Designing an antibody against a YlxR family protein

The target is a YlxR family protein from Actinomycetes: MRTCVGCRHRTSNSELLRVVAESGPSGSVAVPDPGRRRRGRGAWVHPDPKCLRRAERRRAFPRALRVAGPVDTSVVQEHLSGRSSGQGAHVMTDAGSVPRQASEGKQVDPS

The starting antibody Fv, with heavy (H:) and light (L:) chains each numbered sequentially, is: VH: QVQLVQSGAEVKKPGASVKVSCKASGYISSQSDFVWVRQAPGQGLEWMGDLSWFWGSAFYSENFKGRVTMTRDTSTSTVYMELSSLRSEDTAVYYCARPSTSYPGDVHWGQGTLVTVSS VL: DIQMTQSPSSLSASVGDRVTITCQASQDIDGYLSWYQQKPGKAPKLLIYYASTLADGVPSRFSGSGSGQDYTLTISSLQPEDFATYYCLQTDSDTSTFGQGTKLEIK

Predicted starting complex, target first:
Amino acid sequence: MRTCVGCRHRTSNSELLRVVAESGPSGSVAVPDPGRRRRGRGAWVHPDPKCLRRAERRRAFPRALRVAGPVDTSVVQEHLSGRSSGQGAHVMTDAGSVPRQASEGKQVDPS
Amino acid sequence: QVQLVQSGAEVKKPGASVKVSCKASGYISSQSDFVWVRQAPGQGLEWMGDLSWFWGSAFYSENFKGRVTMTRDTSTSTVYMELSSLRSEDTAVYYCARPSTSYPGDVHWGQGTLVTVSS
Amino acid sequence: DIQMTQSPSSLSASVGDRVTITCQASQDIDGYLSWYQQKPGKAPKLLIYYASTLADGVPSRFSGSGSGQDYTLTISSLQPEDFATYYCLQTDSDTSTFGQGTKLEIK
């Protein structure tokens, strides 16, 4: 059980995106950890734009990740915006809109 | 240097709508929110809502939900607040504000837009 | 919406005085409270965020404290330029709420 830093509900870890802090050029960066393989303290958020907005709006990530100073969440924003088009691929690689839960292993975003 | 420049004062009749613009100069982080606050003459500050620059979606005060719409145009770096079904009680100075992109220690304010609602 | 109640509504004090202003939320807001200063005819200025963190460029005589539902802004040694109206703002819920304001007058 973990608490979403956006809506602050306790729920199963399987329903939440883990996010960790890493160093970047301008300070800390929040990095998505969907595989749960990254080391360090994690923060947990529903993989839902509304919950990310709540967390950003109140600046919940610095507190949850125990980092001093600002945390850049742009990588998490991009992760969630691509997530609505399917797994293992990015919207830029397919013709037209990608269905919710885009199917079939053909549409992998290359790099 | 970030500046927020709002549209000019407006005079409206009851029942009309008003759309106030707020143009940002300089860099706008994807983490930016744009907040709208109003202040009636001699009264306190009232939060109206805020808009996510990245998502384009807003949270609204319940006092205005249903009458207020906040939008943005990324190509012109402009956010908008539209208030419909105006009443005399809506006479106020309307401010837009932008908290710092990564840290709320620095908040930039627009100059304010006076909206007068009179018959 | 979360209700925010400020006390007092107005206050007179002398230069050098220690001044406190309180803000009470209708529910626990977990420290997501900011303090703003507004002078007549001007936009508000952020003083404190996260209940106790001083905003950039704000003099150290300003401080904030509190948790849960109860928060305090303190000016340790009042200066003439501190004449203003002070507002708290909660940002915990999907909607934010200002307190009604405290007008600080310098004797």

All structures here are computer models, and the effects on binding are predicted from them rather than measured.

What does H:S52G+H:A58V do? It is predicted to weaken binding greatly. In the starting design, CDR-H2 residue H:S52 rests against the target's R53, which H:A58 only grazes. The variant has no reliable pose. Glycine may loosen the loop or valine may crowd it, but the two effects cannot be separated.

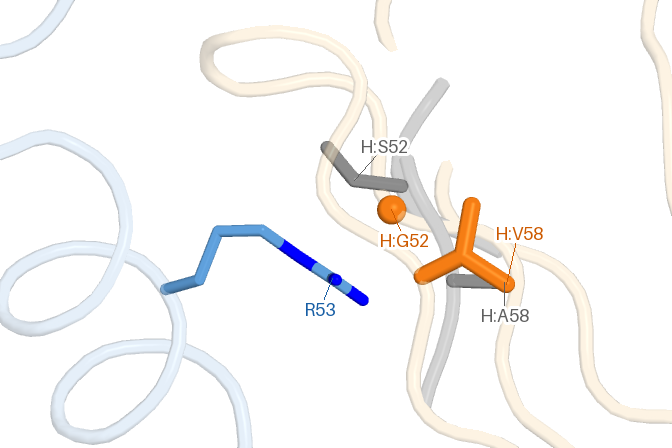
H:S52G+H:A58V near target R53, with the variant laid onto the earlier pose; in the close-ups, old side chains are gray, new ones orange and target residues blue. Each close-up shows one of several predicted models, with close polar atoms joined by dashes; some don't hold up in repeat predictions, and the text doesn't count them.

How does H:Q31H+L:T91W fare? It is predicted to be neutral and is not kept. In CDR-H1, histidine still lies against target D72 but lacks glutamine's packing and hydrogen bond at T73. In CDR-L3, tryptophan packs against target R57 and R58, which threonine hardly reached. As the pose shifts, L:Y32 gains a hydrogen bond to the R58 backbone and H:D50 stops packing against R57, so gains and losses may cancel.

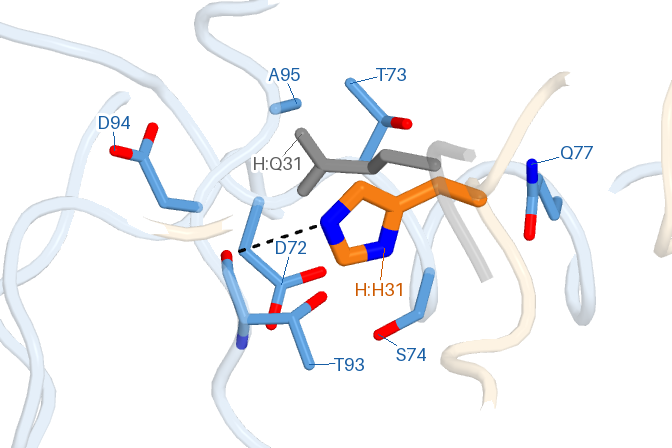
H:Q31H near target D72, T73 and Q77, with the old binder laid onto the new pose.

What about H:F54L+L:D92E? Predicted affinity is far lower, and no dependable pose emerges. H:F54 had covered Q77, E78 and S81 on a target helix, while L:D92 formed salt bridges with target R8 and R58. Both swaps keep the general chemistry, which suggests that shape or reach matters at one or both sites.

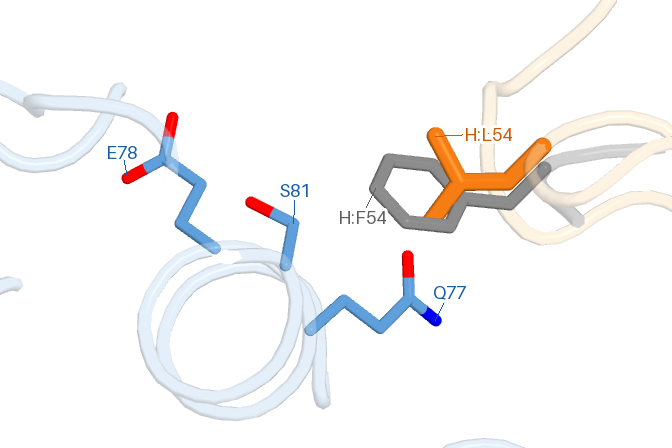
H:F54L with target Q77, E78 and S81.

What happens with H:S102A+H:G105E, both in CDR-H3? This variant is predicted to bind better and becomes the best design so far. H:S102 brushed target R59, P70 and V71, and alanine brushes only P70. Position H:105 makes no lasting contact before or after, and the shifted pose loses the L:D92 salt bridge to R58. The contacts do not explain the gain, though added negative charge may suit this arginine-rich target.

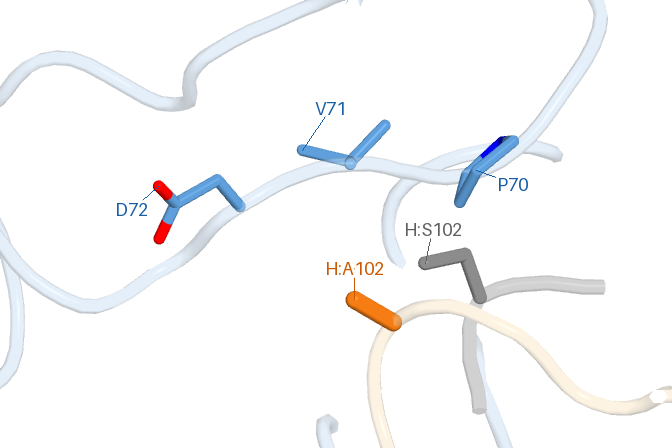
H:S102A with target P70, V71 and D72.

What is the effect of H:F54I+L:T95D? It is computed to be unfavorable. Isoleucine keeps phenylalanine's contact with target Q77 but misses S81, perhaps because it offers less surface than a flat ring. In CDR-L3, L:T95 just reached target R57, and aspartate finds no stable partner despite its complementary charge. The pose moves, and H:Q31 loses a hydrogen bond to the target's V71 backbone.

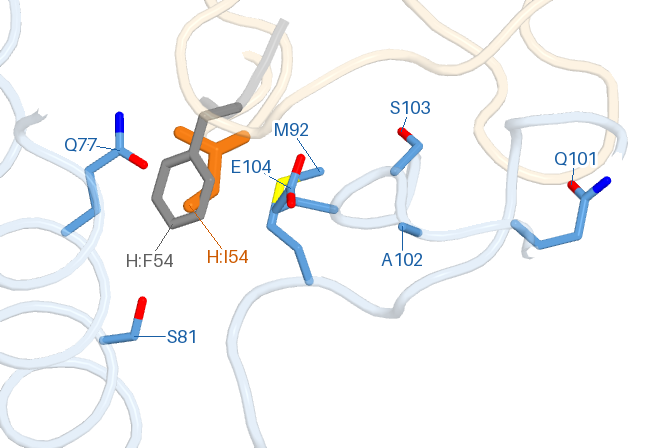
H:F54I with target Q77 and S81.

How does H:F54L+H:G56S turn out? It is predicted to bind much worse. The variant cannot be placed with confidence, so leucine's ability to replace the ring against target Q77 and S81 is unknown. H:G56 had no persistent contact, but glycine can allow a turn that serine would strain.

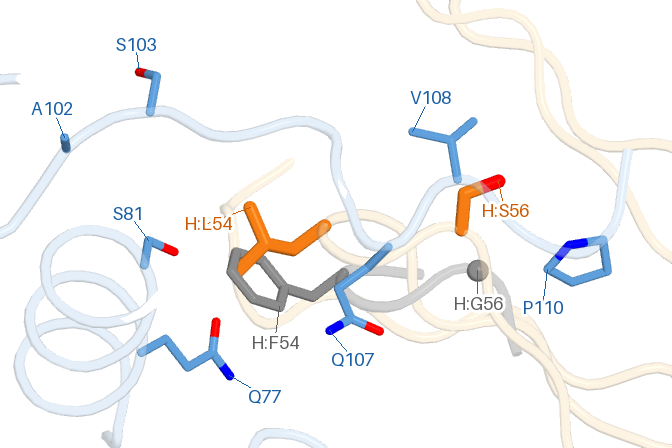
H:F54L+H:G56S with target Q77 and S81.

What comes of H:S30E+L:D94N? The pair is predicted to be strongly deleterious and yields no trustworthy pose. H:S30 in CDR-H1 had hydrogen-bonded to target Q77 through both backbone and side chain, an arrangement that the longer glutamate may not fit. In CDR-L3, neutral asparagine cannot reproduce the salt bridge from L:D94 to target R54.

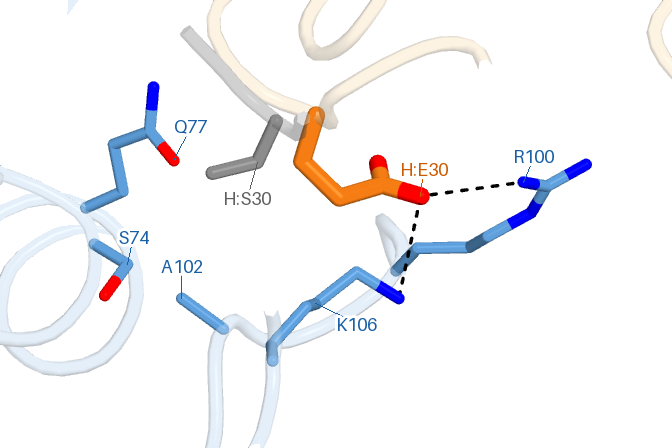
H:S30E with target S74 and Q77.

What does H:S57G+H:F59P do in CDR-H2? It is predicted to weaken binding sharply. H:S57 hydrogen-bonded to target R53, and H:F59 lay across K50, R53 and R57, whose long side chains suit an aromatic ring. Glycine and proline merely skim R53. The shifted pose gains contacts elsewhere, including the L:D92 salt bridge to R58, but these apparently cannot compensate.

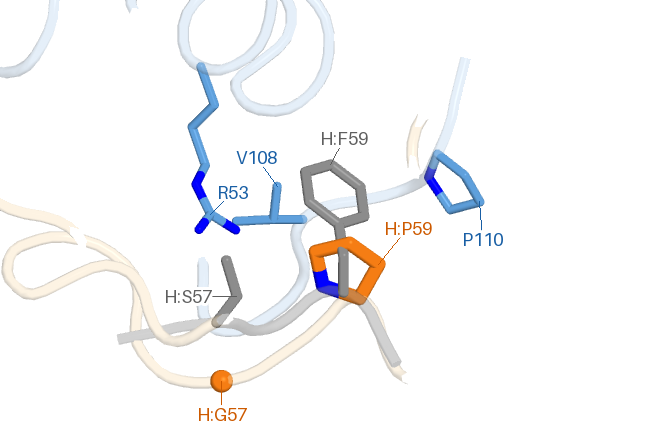
H:S57G+H:F59P near target R53, with the old binder laid onto the new pose.

And H:S30A+H:S52L+L:D94T? Predicted affinity is much lower. H:A30 trades the hydrogen bonds to target Q77 for packing against S74, and H:L52 sits against R53 as serine did. L:T94 contacts K50 and R53 but gives up the R54 salt bridge. In the altered pose H:D33 pairs with R53, while H:D50 loses its salt bridge to R57. The loss of several polar anchors is a plausible cause.

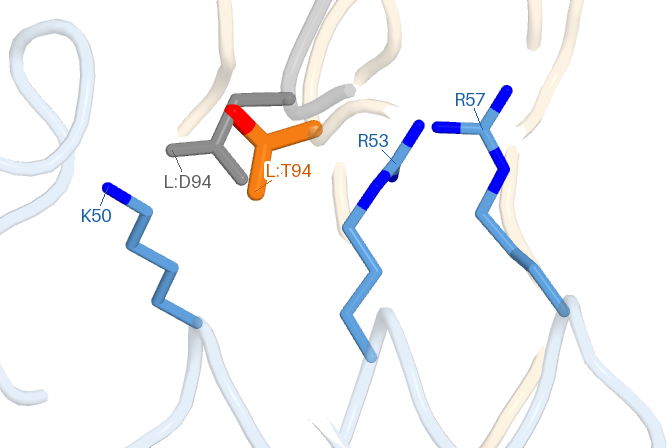
L:D94T near target K50, R53 and R57, with the old binder laid onto the new pose.

How does H:Q31I+H:S52D compare? It is computed to be highly unfavorable, with no credible pose. H:Q31 had hydrogen-bonded to V71 and T73 in a target loop, which isoleucine's side chain cannot do. Aspartate at H:52 might seem a natural partner for target R53, but nothing here shows such a pairing.

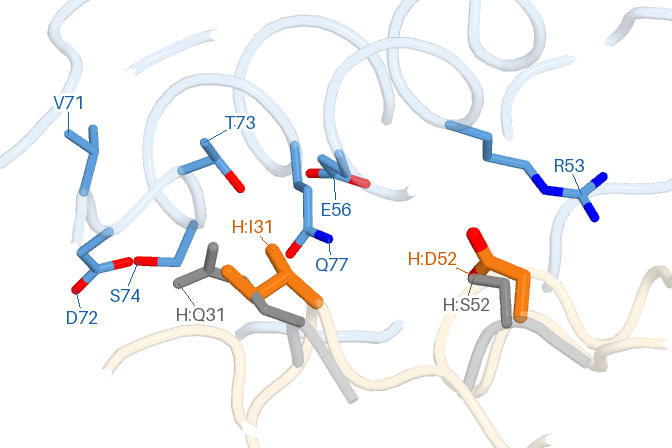
H:Q31I+H:S52D near target R53, V71, D72 and T73, with the variant laid onto the earlier pose.

What follows from H:D50Y+L:D94W? The variant is predicted to bind far worse, and its placement is uncertain. H:D50 in CDR-H2 had formed a salt bridge with target R57, and L:D94 with R54. Bulky neutral rings remove both charges facing this basic helix and may also crowd it.

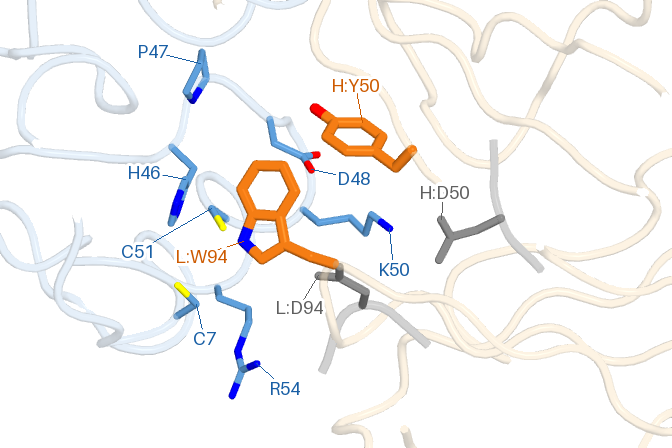
H:D50Y+L:D94W with target K50, C51 and R54.

What about L:Y32F+L:D92E+L:D94A? These swaps are predicted to lower affinity greatly. In CDR-L1, phenylalanine packs against target R58 as tyrosine did. L:E92 forms a salt bridge with R58 instead of R8, and L:A94 keeps its backbone hydrogen bond to R57 but cannot pair with R54. The pose shifts, costing H:S57 its side-chain bond to R53 and H:F59 its packing on R57. Every variant so far that replaces L:D94 is predicted to bind much worse, though always alongside other swaps.

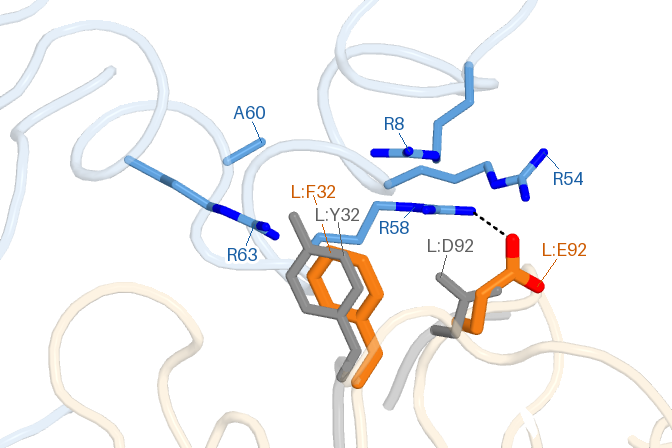
L:Y32F+L:D92E with target R8, R58 and R63.

What happens with L:Y32F+L:D92S? The pair is predicted to strengthen binding and is added to the best design so far. L:F32 still lies against target R58. L:S92 loses the R8 salt bridge but keeps the backbone hydrogen bond to R58, and the pose adjusts so that H:D33 pairs with target R53. Position L:92 therefore seems not to need a charge. Since the previous variant also carried L:Y32F, its predicted loss more likely came from L:D92E, L:D94A or both.

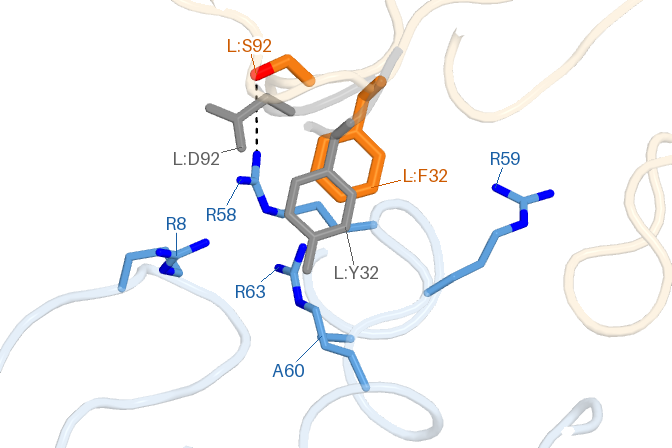
L:Y32F+L:D92S with target R8, R58 and R59.

How does H:S52E+L:I29D fare? It is predicted to be beneficial, and both swaps are carried forward. L:I29 in CDR-L1 had no regular contact, whereas aspartate forms a salt bridge with target R58. H:E52 only packs against R53, as serine did. The new pose brings L:S92 to R57 and L:S93 to R54 and R58, while H:D33, H:W55 and H:S57 lose contacts with R53. This hints that the gain lies on the light-chain side.

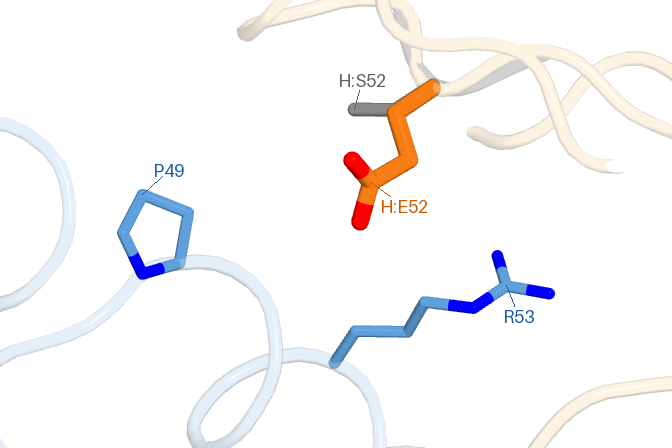
H:S52E near target P49 and R53, with the old binder laid onto the new pose.

What does H:Q31N+H:E52S+L:T91V do? Predicted affinity is higher, making this the best design so far. The shorter H:N31 keeps the hydrogen bonds to target T73 and adds one to D72. L:V91 packs against R57, which threonine only grazed. With serine back at H:52 and the pose shifted, H:W55 and H:S57 regain their hold on R53, although L:D30 loses a salt bridge to R8. Any of the three swaps could contribute.

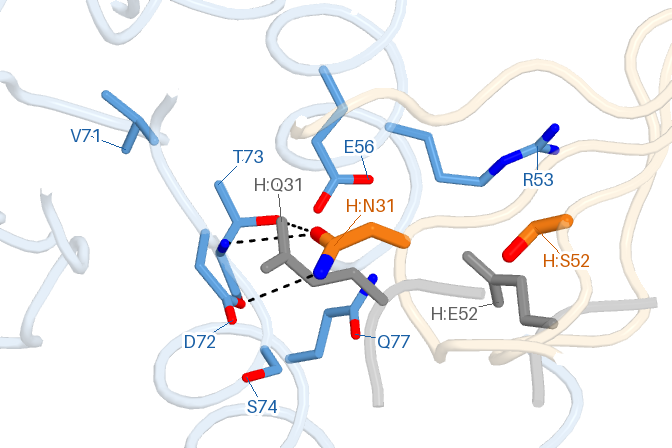
H:Q31N+H:E52S with target R53, D72 and T73.

What is the effect of H:F54Q+H:A102M? It is predicted to be strongly deleterious. H:Q54 keeps contact with target Q77 but loses E78 and S81. H:M102 presses against D72, which alanine scarcely touched. In the displaced pose, H:N31 loses hydrogen bonds to D72 and T73, and H:S30 loses its backbone bond to Q77. Losing the ring, crowding the target loop, or both could be responsible.

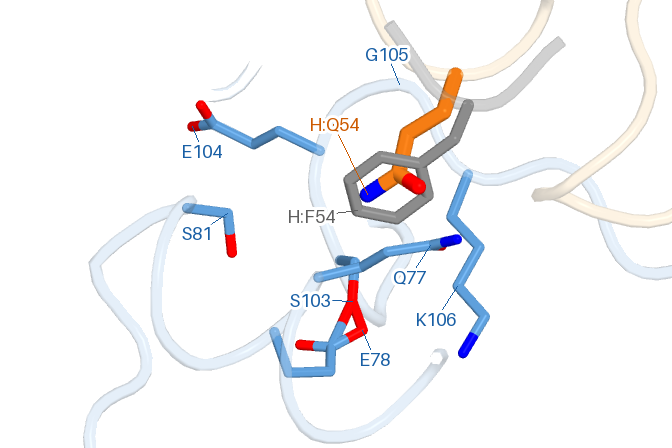
H:F54Q with target Q77, E78 and S81.

Which design comes out best overall? It carries H:Q31N+H:S102A+H:G105E+L:I29D+L:Y32F+L:T91V+L:D92S. It is predicted to bind far better than the start, and its interface is modelled with confidence.

Its sequence is: VH: QVQLVQSGAEVKKPGASVKVSCKASGYISSNSDFVWVRQAPGQGLEWMGDLSWFWGSAFYSENFKGRVTMTRDTSTSTVYMELSSLRSEDTAVYYCARPSTAYPEDVHWGQGTLVTVSS VL: DIQMTQSPSSLSASVGDRVTITCQASQDDDGFLSWYQQKPGKAPKLLIYYASTLADGVPSRFSGSGSGQDYTLTISSLQPEDFATYYCLQVSSDTSTFGQGTKLEIK

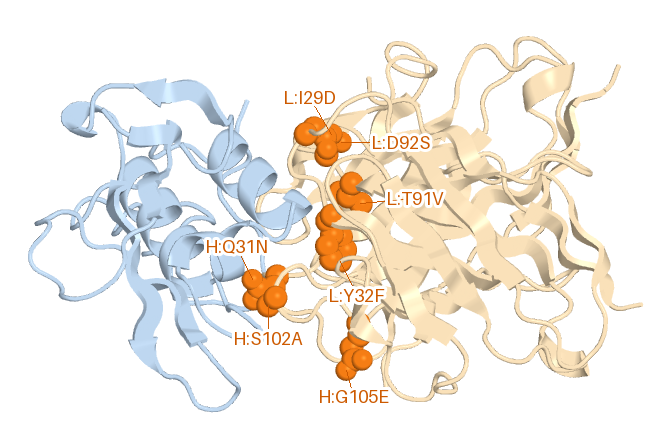
The final complex, with the target pale blue, the binder pale orange and side chains that differ from the start as orange spheres.

What does this target want from a binder? Around its basic residues, the predictions favor well-placed aspartates: H:D50 for R53 and R57, L:D94 for R54, and L:D30 for R58 and R63. L:D29 is also retained, though in the final model it bonds to R8 through its backbone. Small polar residues supply hydrogen bonds, with H:S57 at R53, L:S92, L:S93, L:T95 and L:S96 at R57, H:S30 at Q77, and H:N31 at D72 and T73.

The predictions also favor aromatic cover: H:F54 on Q77, E78 and S81, H:W55 on P49, R53, L80 and S81, H:F59 on K50, R53 and R57, and L:F32 on R58 and R59. H:P104 and L:Y50 add packing at R59, as L:V91 does at R57. The best design has serine at H:52, although glutamate is tolerated there, and a small side chain at H:102.

The predictions argue against replacing H:F54 or L:D94, lengthening L:92 to glutamate, and stripping away the contacts of H:S30, H:D50, H:S57 or H:F59. Because every swap came in combination, these warnings rest on patterns, and they are firmest for H:F54 and L:D94, where several different replacements all accompany lower predicted affinity.